The binder covered a surface of mixed character on its target, an HxlR-type helix-turn-helix domain protein from Oscillospiraceae. A largely nonpolar helical patch lay at one side, a short loop in the middle, and strands bearing charged and aromatic side chains at the other. The starting design was a 63-residue minibinder that met this surface with two helices and the loop joining them.

Target sequence: MKSQNPRELSPVEVCFRLVGGKYKGAILWYLAKKGPLRFSELVKSLPQVNPKMLTQQLRAMELDGVVSRTVYPEVPLRVEYAITPFGASLFPVIQAAHQWGLNYVRGLPEEQAPHTPKSRPCYQEDWQP

Starting binder sequence: MSELEREYRAKAREIYEEEYAKFGREVGKPSFDDFTSEQFYEVGKRIHPRVEAAKAEYMEALQ

A model of the two together, with the target as the first chain:
């Protein structure tokens, strides 16, 4: 918690500061399911990933205690990431977000790009828990 | 990937699978997708030292 006391944030905001960055949810998902992964394996697991951004997110997650980073004394050096027990506790949040996202995408008109604004938000009218 | 790394990675994955299955049986949940935050934290605490031990063996073998 870098710039603000977490007790001054809503509980949802506290959680999103840990998991809301680009790639962070997917990183947690893969590390929880597959165990430790090398940087290159995370790159392969994330479609169209920007490696600089991935590095930034992993470093932020390490600083937040969500993942751990290990450097092995090999040539070339090998870097590996693993989820911590604290990071693992966030997985149900990630799973809920994943399931909600699947339901939302299923409600989109065919051929609509995910980043294209809708003329009418279908998720507010059709979405049910 | 070297044979040593391959063996370590296989062991680490085995530890994850074993601990998730064992904890799932203890709490009556066949899939880890159903674990609560507290349950993930608890199983993570079981996994962590075992993976660290496997990691230490691997690092020693690299020397």
């Amino acid at each position: 918690m870098k710039s603000q006391n977490p007790r001054e944030l809503s509980p949802v905001e506290v959680c999103f500061r840990l998991v809301g960055g680009k790639y962070k949810g997917a990183i947690l998902w893969y590390l929880a399911k597959k165990g430790p992964l090398r940087f290159s394996e995370l790159v392969k697991s994330l479609p169209q990933v920007n490696p600089k951004m991935l590095t930034q997110q992993l470093r932020a997650m390490e600083l937040d205690g969500v993942v751990s980073r290990t450097v092995y004394p090999e040539v070339p050096l090998r870097v590996e990431y693993a989820i911590t027990p604290f990071g693992a506790s966030l997985f149900p949040v990630i799973q809920a977000a994943h399931q909600w996202g699947l339901n939302y995408v299923r409600g989109l008109p065919e051929e609509q790009a995910p980043h294209t604004p809708k003329s009418r938000p279908c998720y507010q009218e059709d979405w049910q828990p | 990937m070297s044979e040593l790394e391959r063996e370590y990675r296989a062991k680490a994955r085995e530890i994850y699978e074993e601990e998730y299955a064992k904890f799932g049986r203890e709490v009556g949940k066949p899939s880890f997708d159903d674990f609560t935050s507290e349950q993930f934290y608890e199983v993570g605490k079981r996994i962590h030292p075992r993976v660290e031990a496997a990691k230490a063996e691997y690092m020693e073998a690299l020397q």

All structures and binding outcomes here came from computation, and none was measured. Each design made one or more swaps in the incumbent, the best binder up to that point, and was compared with it.

## Design 1: R9M/F35V

R9M/F35V left computed binding about the same. In helix 1, R9 had formed a salt bridge with target E41 and a hydrogen bond to the backbone of target P36, whereas methionine only grazed them. Arginine had also sat near the like-charged target R78, so relieved repulsion may have offset the loss. Loop position 35 merely brushed target P92 with either side chain.

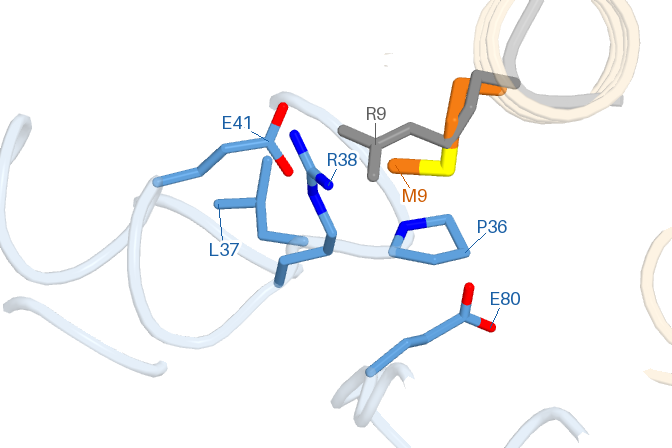
R9M, with the old side chain in gray, the new one in orange, and target P36, L37, R38, E41 and E80 in blue. These views use one predicted model apiece and draw its polar contacts as dashes; some don't hold up in repeat predictions, and the text doesn't count them.

## Design 2: F32Y

With F32Y, the ranking hardly moved. The loop phenylalanine had rested against target K33 and F91, and tyrosine kept only K33. Its added hydroxyl found no hydrogen-bond partner on the target.

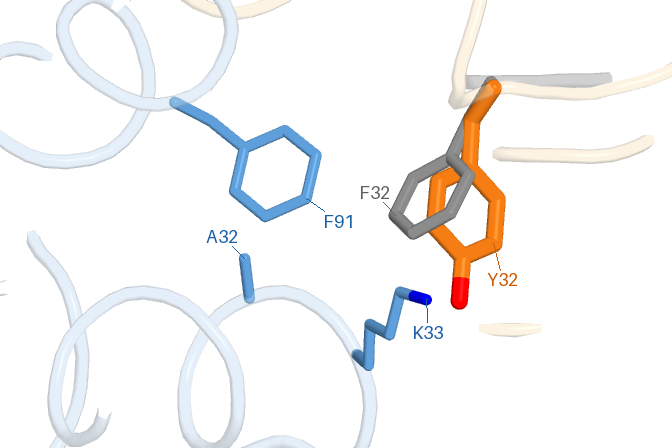
F32Y beside target A32, K33 and F91.

## Design 3: K55L

K55L was expected to reduce affinity. K55, in helix 2, had lain against the target's strand residue T70 and hydrogen-bonded to it. Leucine cannot make that bond, which may explain why this variant could not be placed reliably on the target.

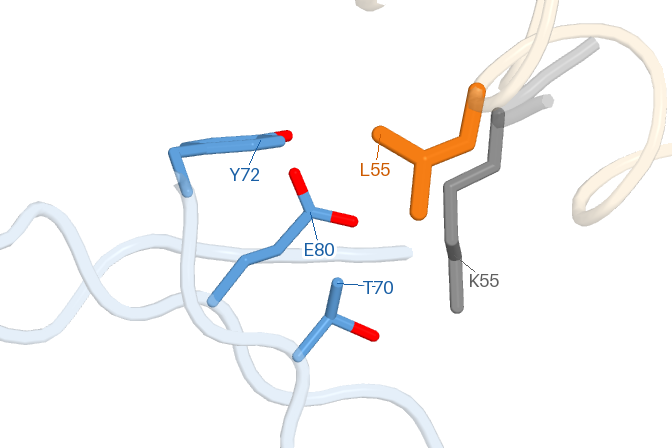
K55L near target T70, Y72 and E80.

## Design 4: F40I/K45Y/K55H

Computed binding fell sharply with F40I/K45Y/K55H. All were in helix 2, where F40 had covered target A88, F91 and P92, K45 had leaned on target P85, and K55 had bonded to target T70. The new binding mode was uncertain, and the loss could not be assigned to any one swap.

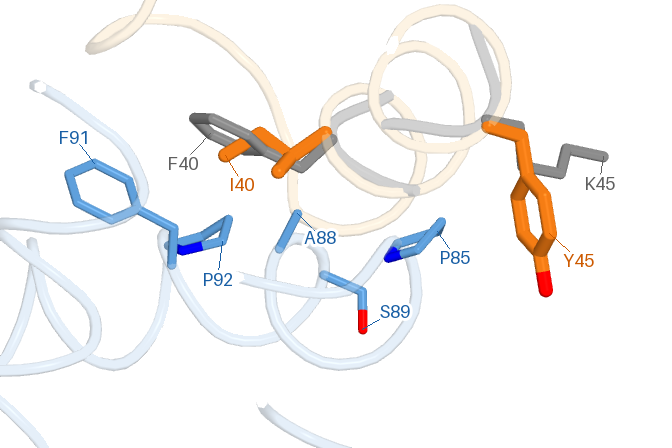
F40I and K45Y, laid onto the earlier pose, with target P85, A88, S89, F91 and P92.

## Design 5: F32W/F35Q/S37V

F32W/F35Q/S37V made a poorer predicted binder, with no dependable placement. Valine removed the hydroxyl of S37, a helix 2 residue that had hydrogen-bonded to the backbone of target S89. Tryptophan may also have crowded target K33 and F91, while glutamine made a marginal loop position polar.

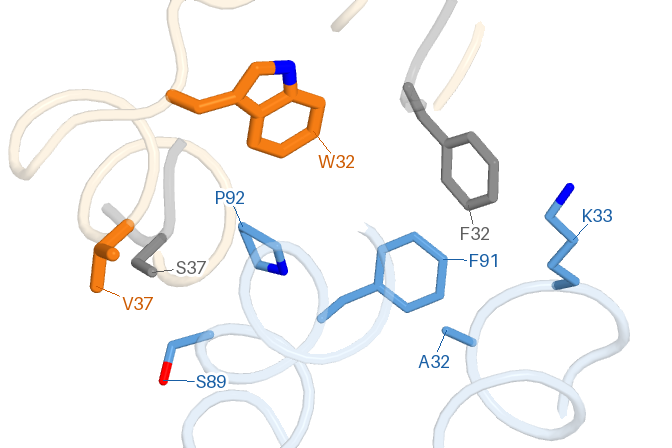
F32W and S37V, laid onto the earlier pose, with target A32, K33, S89, F91 and P92.

## Design 6: Y16I/Y58I

Y16I/Y58I ranked lower. Y16, in helix 1, had lain over target G35, whose lack of a side chain lets a ring approach closely. Y58, in helix 2, had touched target Y72 and hydrogen-bonded to target E74 and R78. Isoleucine offers neither a flat face nor a hydroxyl, a plausible reason why the modelled complex became unreliable.

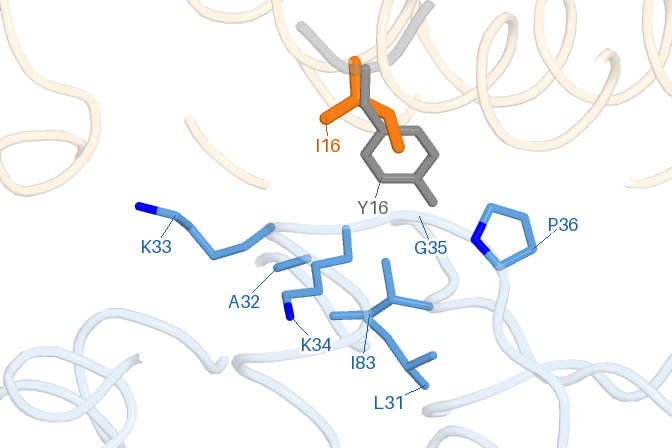
Y16I beside target residues L31 through P36, and I83.

## Design 7: Y8A/R9K/Y41M

Y8A/R9K/Y41M was expected to reduce affinity greatly. Alanine removed the helix 1 tyrosine that had hydrogen-bonded to target Y72 and E80, and methionine replaced the helix 2 ring lying on target P85 and F86. No trustworthy pose emerged. The tyrosines were the likelier cause, since lysine kept the charge at a position that had already tolerated methionine.

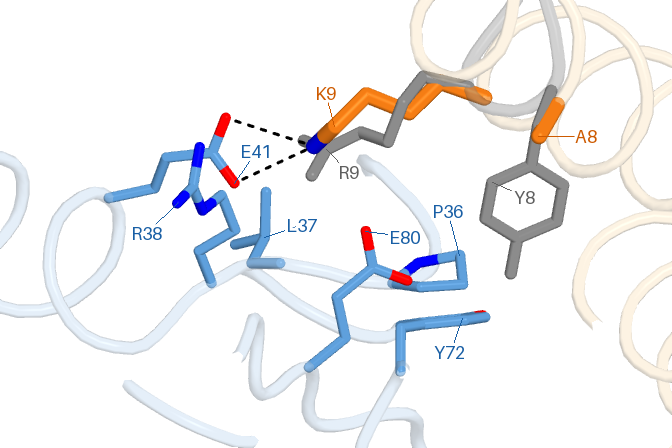
R9K and Y8A with target P36, L37, R38, E41, Y72 and E80.

## Design 8: F35A/Y41F/K55R

For F35A/Y41F/K55R, computed binding went down. F41 kept target P85 and F86 and added target S89, while A35 still only skimmed target P92. R55 gained a salt bridge with target E80 but lost the hydrogen bond to target T70. That agreed with K55L in suggesting the bond mattered, although the other swaps may have contributed.

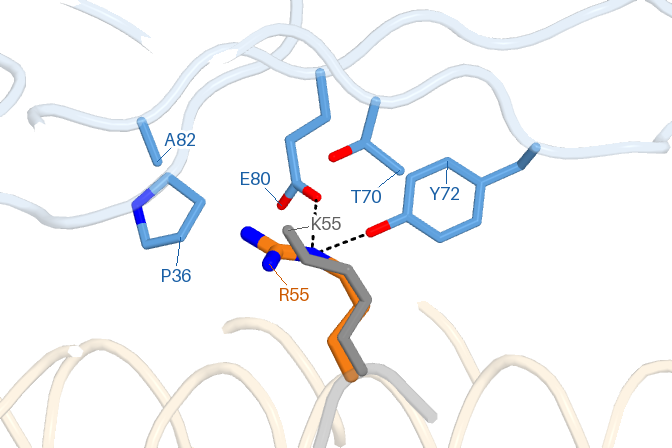
K55R among target P36, T70, Y72, E80 and A82.

## Design 9: F32M

F32M was a better predicted binder and became the incumbent. Methionine kept target K33 and F91 and also reached target A32, probably because a flexible chain fitted this spot better than a rigid ring. Elsewhere, binder D33 settled against target Q95, and binder R9 gained a salt bridge with target E80 while nearing the like-charged target R38.

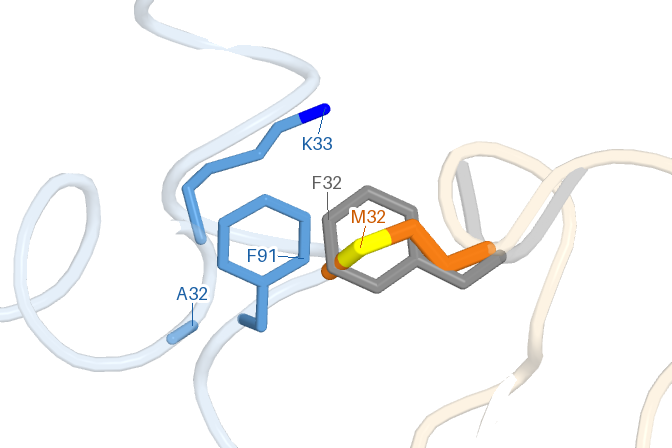
F32M beside target A32, K33 and F91.

## Design 10: E5K/F35L

E5K/F35L ranked far lower. E5, in helix 1, had formed a salt bridge with target R38, in a corner that also held target R78. Lysine put a positive charge there, and the binder's placement became doubtful. Repulsion was the likely cause, as position 35 had hardly engaged the target.

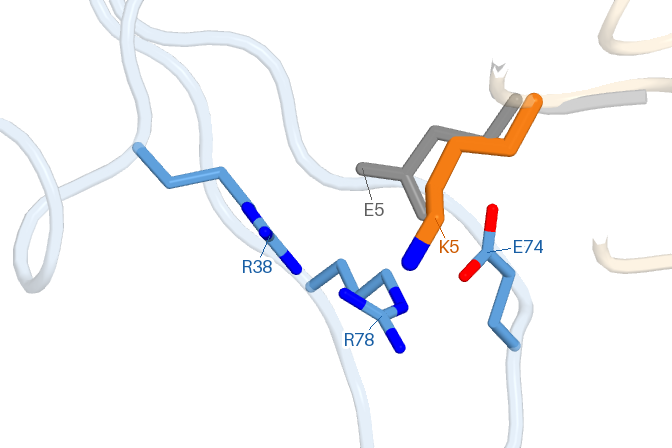
E5K near target R38, E74 and R78.

## Design 11: E7K

E7K made no real difference to predicted affinity. This was the same charge reversal, only two residues along helix 1, but neither side chain here held a lasting contact with the target.

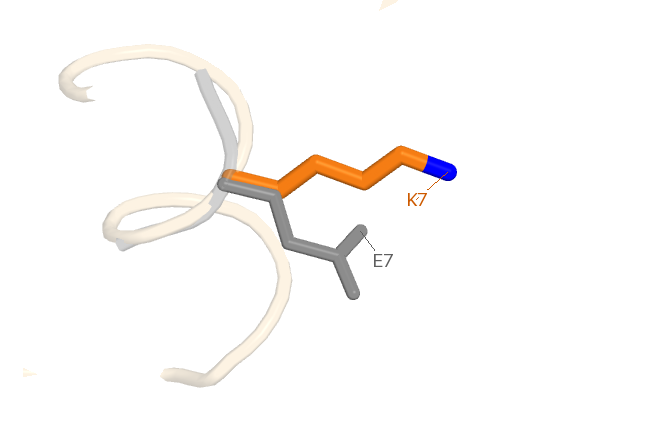
E7K, with no target residue close enough to be drawn.

## Design 12: E5D/Y20A/Y41V

A much poorer predicted binder came from E5D/Y20A/Y41V, and its pose was unresolved. Aspartate kept the charge but had less reach toward target R38. Alanine removed the hydrogen bond from Y20, in helix 1, to the backbone of target A32, and valine offered little to cover target P85 and F86. Any of these could have contributed.

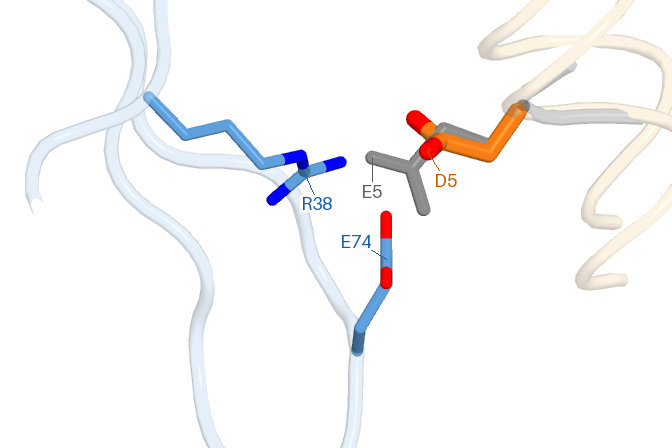
E5D, laid onto the earlier pose, with target R38 and E74.

## Design 13: S37Q/G44S

S37Q/G44S ranked level with the incumbent, which stayed. In helix 2, Q37 still touched target S89 but lost the backbone hydrogen bond, while S44 sat against target P85 more fully than glycine had. The effects may have cancelled, or both may have been small.

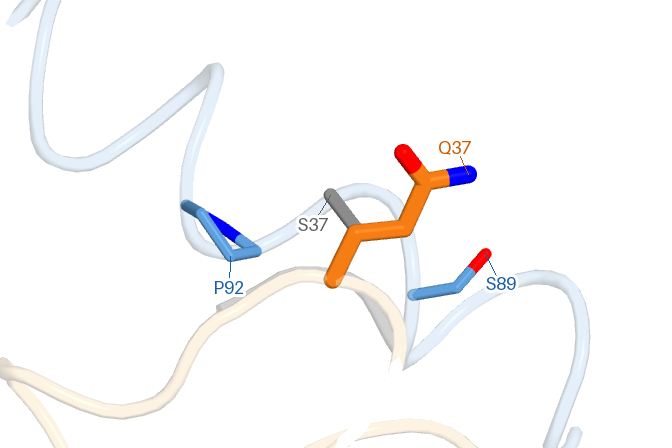
S37Q beside target S89 and P92.

## Design 14: D34N/P49K

Computed binding went up with D34N/P49K, and both swaps were carried forward. Neither loop position 34 nor helix 2 position 49 held the target before or after, and binder R9 lost its salt bridge with target E80, so the contacts did not explain the gain. Removing a proline may have steadied the helix.

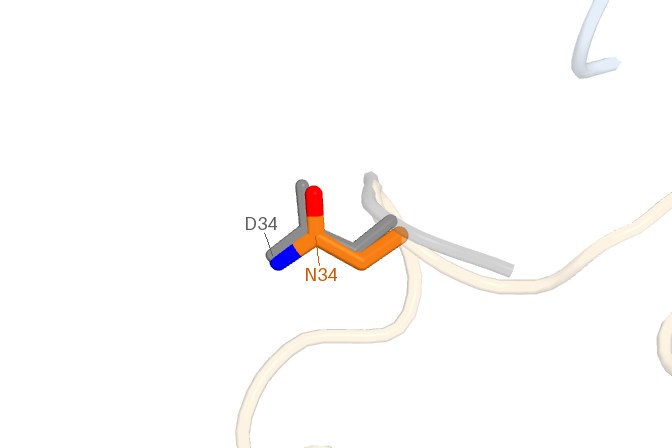
D34N, with no target residue near enough to appear.

## Design 15: Y20P/D33E/T36I

Y20P/D33E/T36I sent computed binding steeply down and left no credible pose. Proline removed the hydrogen bond to target A32 and probably distorted helix 1. In the loop, glutamate lengthened the side chain that had formed a salt bridge with target K33, and isoleucine replaced a threonine at the fringe of target P92.

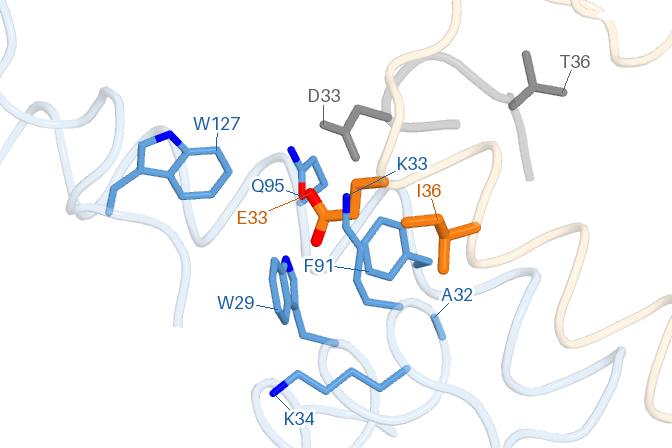
D33E and T36I, laid onto the earlier pose, with nearby target residues including K33, F91 and Q95.

## Design 16: E3R/V27I/F40M

E3R/V27I/F40M was expected to enhance affinity greatly and became the incumbent. M40 covered target A88, F91 and P92, as phenylalanine had, and binder M32 regained a lapsed contact with target A32. Positions 3 and 27, in helix 1, stayed clear of the target. Methionine may have fitted the nonpolar patch more closely, but no design separated these swaps.

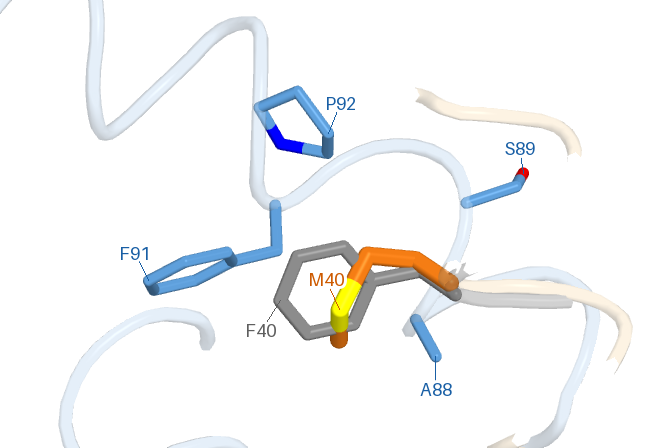
F40M against target A88, S89, F91 and P92.

## Design 17: E5T/A12Y/Y20F

E5T/A12Y/Y20F ranked below the new incumbent. T5 gave up the salt bridges with target R38 and R78 and lay against target Y72 and E74 instead. F20, lacking a hydroxyl, lost its hold on target A32. Y12, in helix 1, touched target P36 as alanine had, but binder Y16 lost that contact and binder Y8 lost target E80. New contacts, including a hydrogen bond from Y16 to the backbone of target L31, apparently did not compensate.

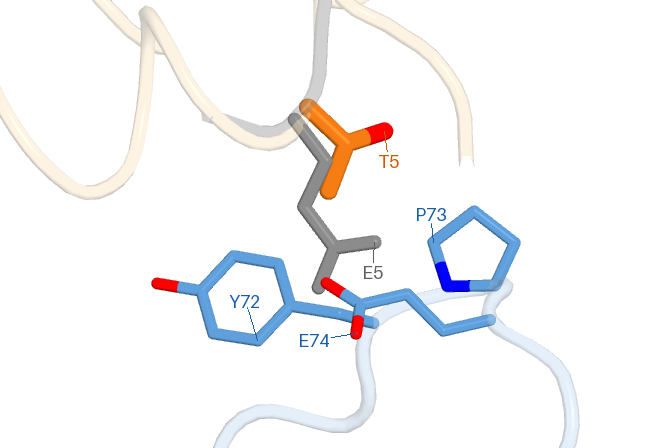
E5T, with the old binder laid onto the new pose, near target Y72, P73 and E74.

## Design 18: R13K

Predicted affinity was essentially unchanged by R13K, and the incumbent stayed. R13, in helix 1, had hydrogen-bonded to the backbone of target K34, whereas lysine made no persistent contact. That bond therefore seemed to contribute little.

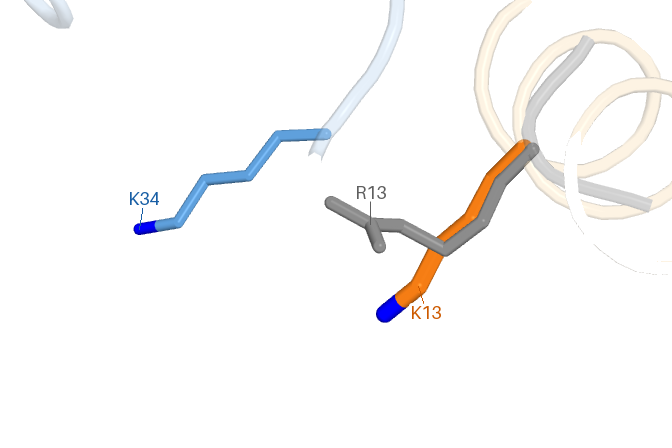
R13K beside target K34.

## The final design and the target's preferences

The best overall was design 16, carrying E3R/V27I/F32M/D34N/F40M/P49K. It ranked far above the start, and its interface was predicted with confidence.

Final binder sequence: MSRLEREYRAKAREIYEEEYAKFGREIGKPSMDNFTSEQMYEVGKRIHKRVEAAKAEYMEALQ

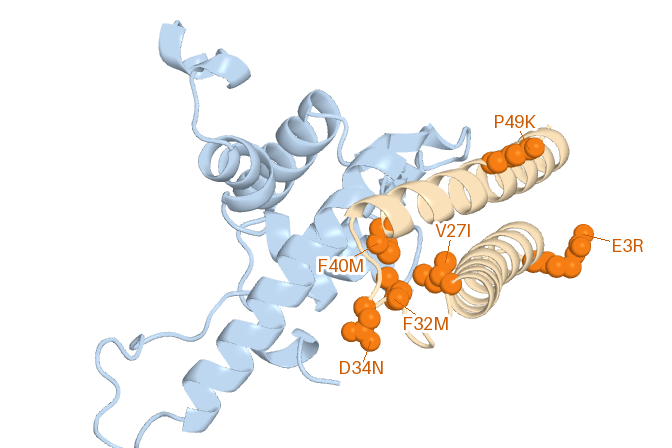
The whole final complex, with the target in pale blue, the binder in pale orange, and side chains that differ from the start as orange spheres.

The predictions favored flexible nonpolar side chains around target F91: methionine at binder position 32 and, with less direct evidence, at 40. They also favored lysine at 55, hydrogen-bonded to target T70. Designs that changed several residues together pointed to glutamate at 5 facing target R38 and R78, an aromatic ring at 41 over target P85 and F86, and tyrosines at 8, 16, 20 and 58, with hydroxyls available for hydrogen bonds.

Binder positions 7, 9, 13 and 37 tolerated some change in the models. The changes to avoid were a positive charge facing the target's arginines, smaller side chains in place of the interface tyrosines, proline within helix 1, and swaps that gave up the hydrogen bond to target T70.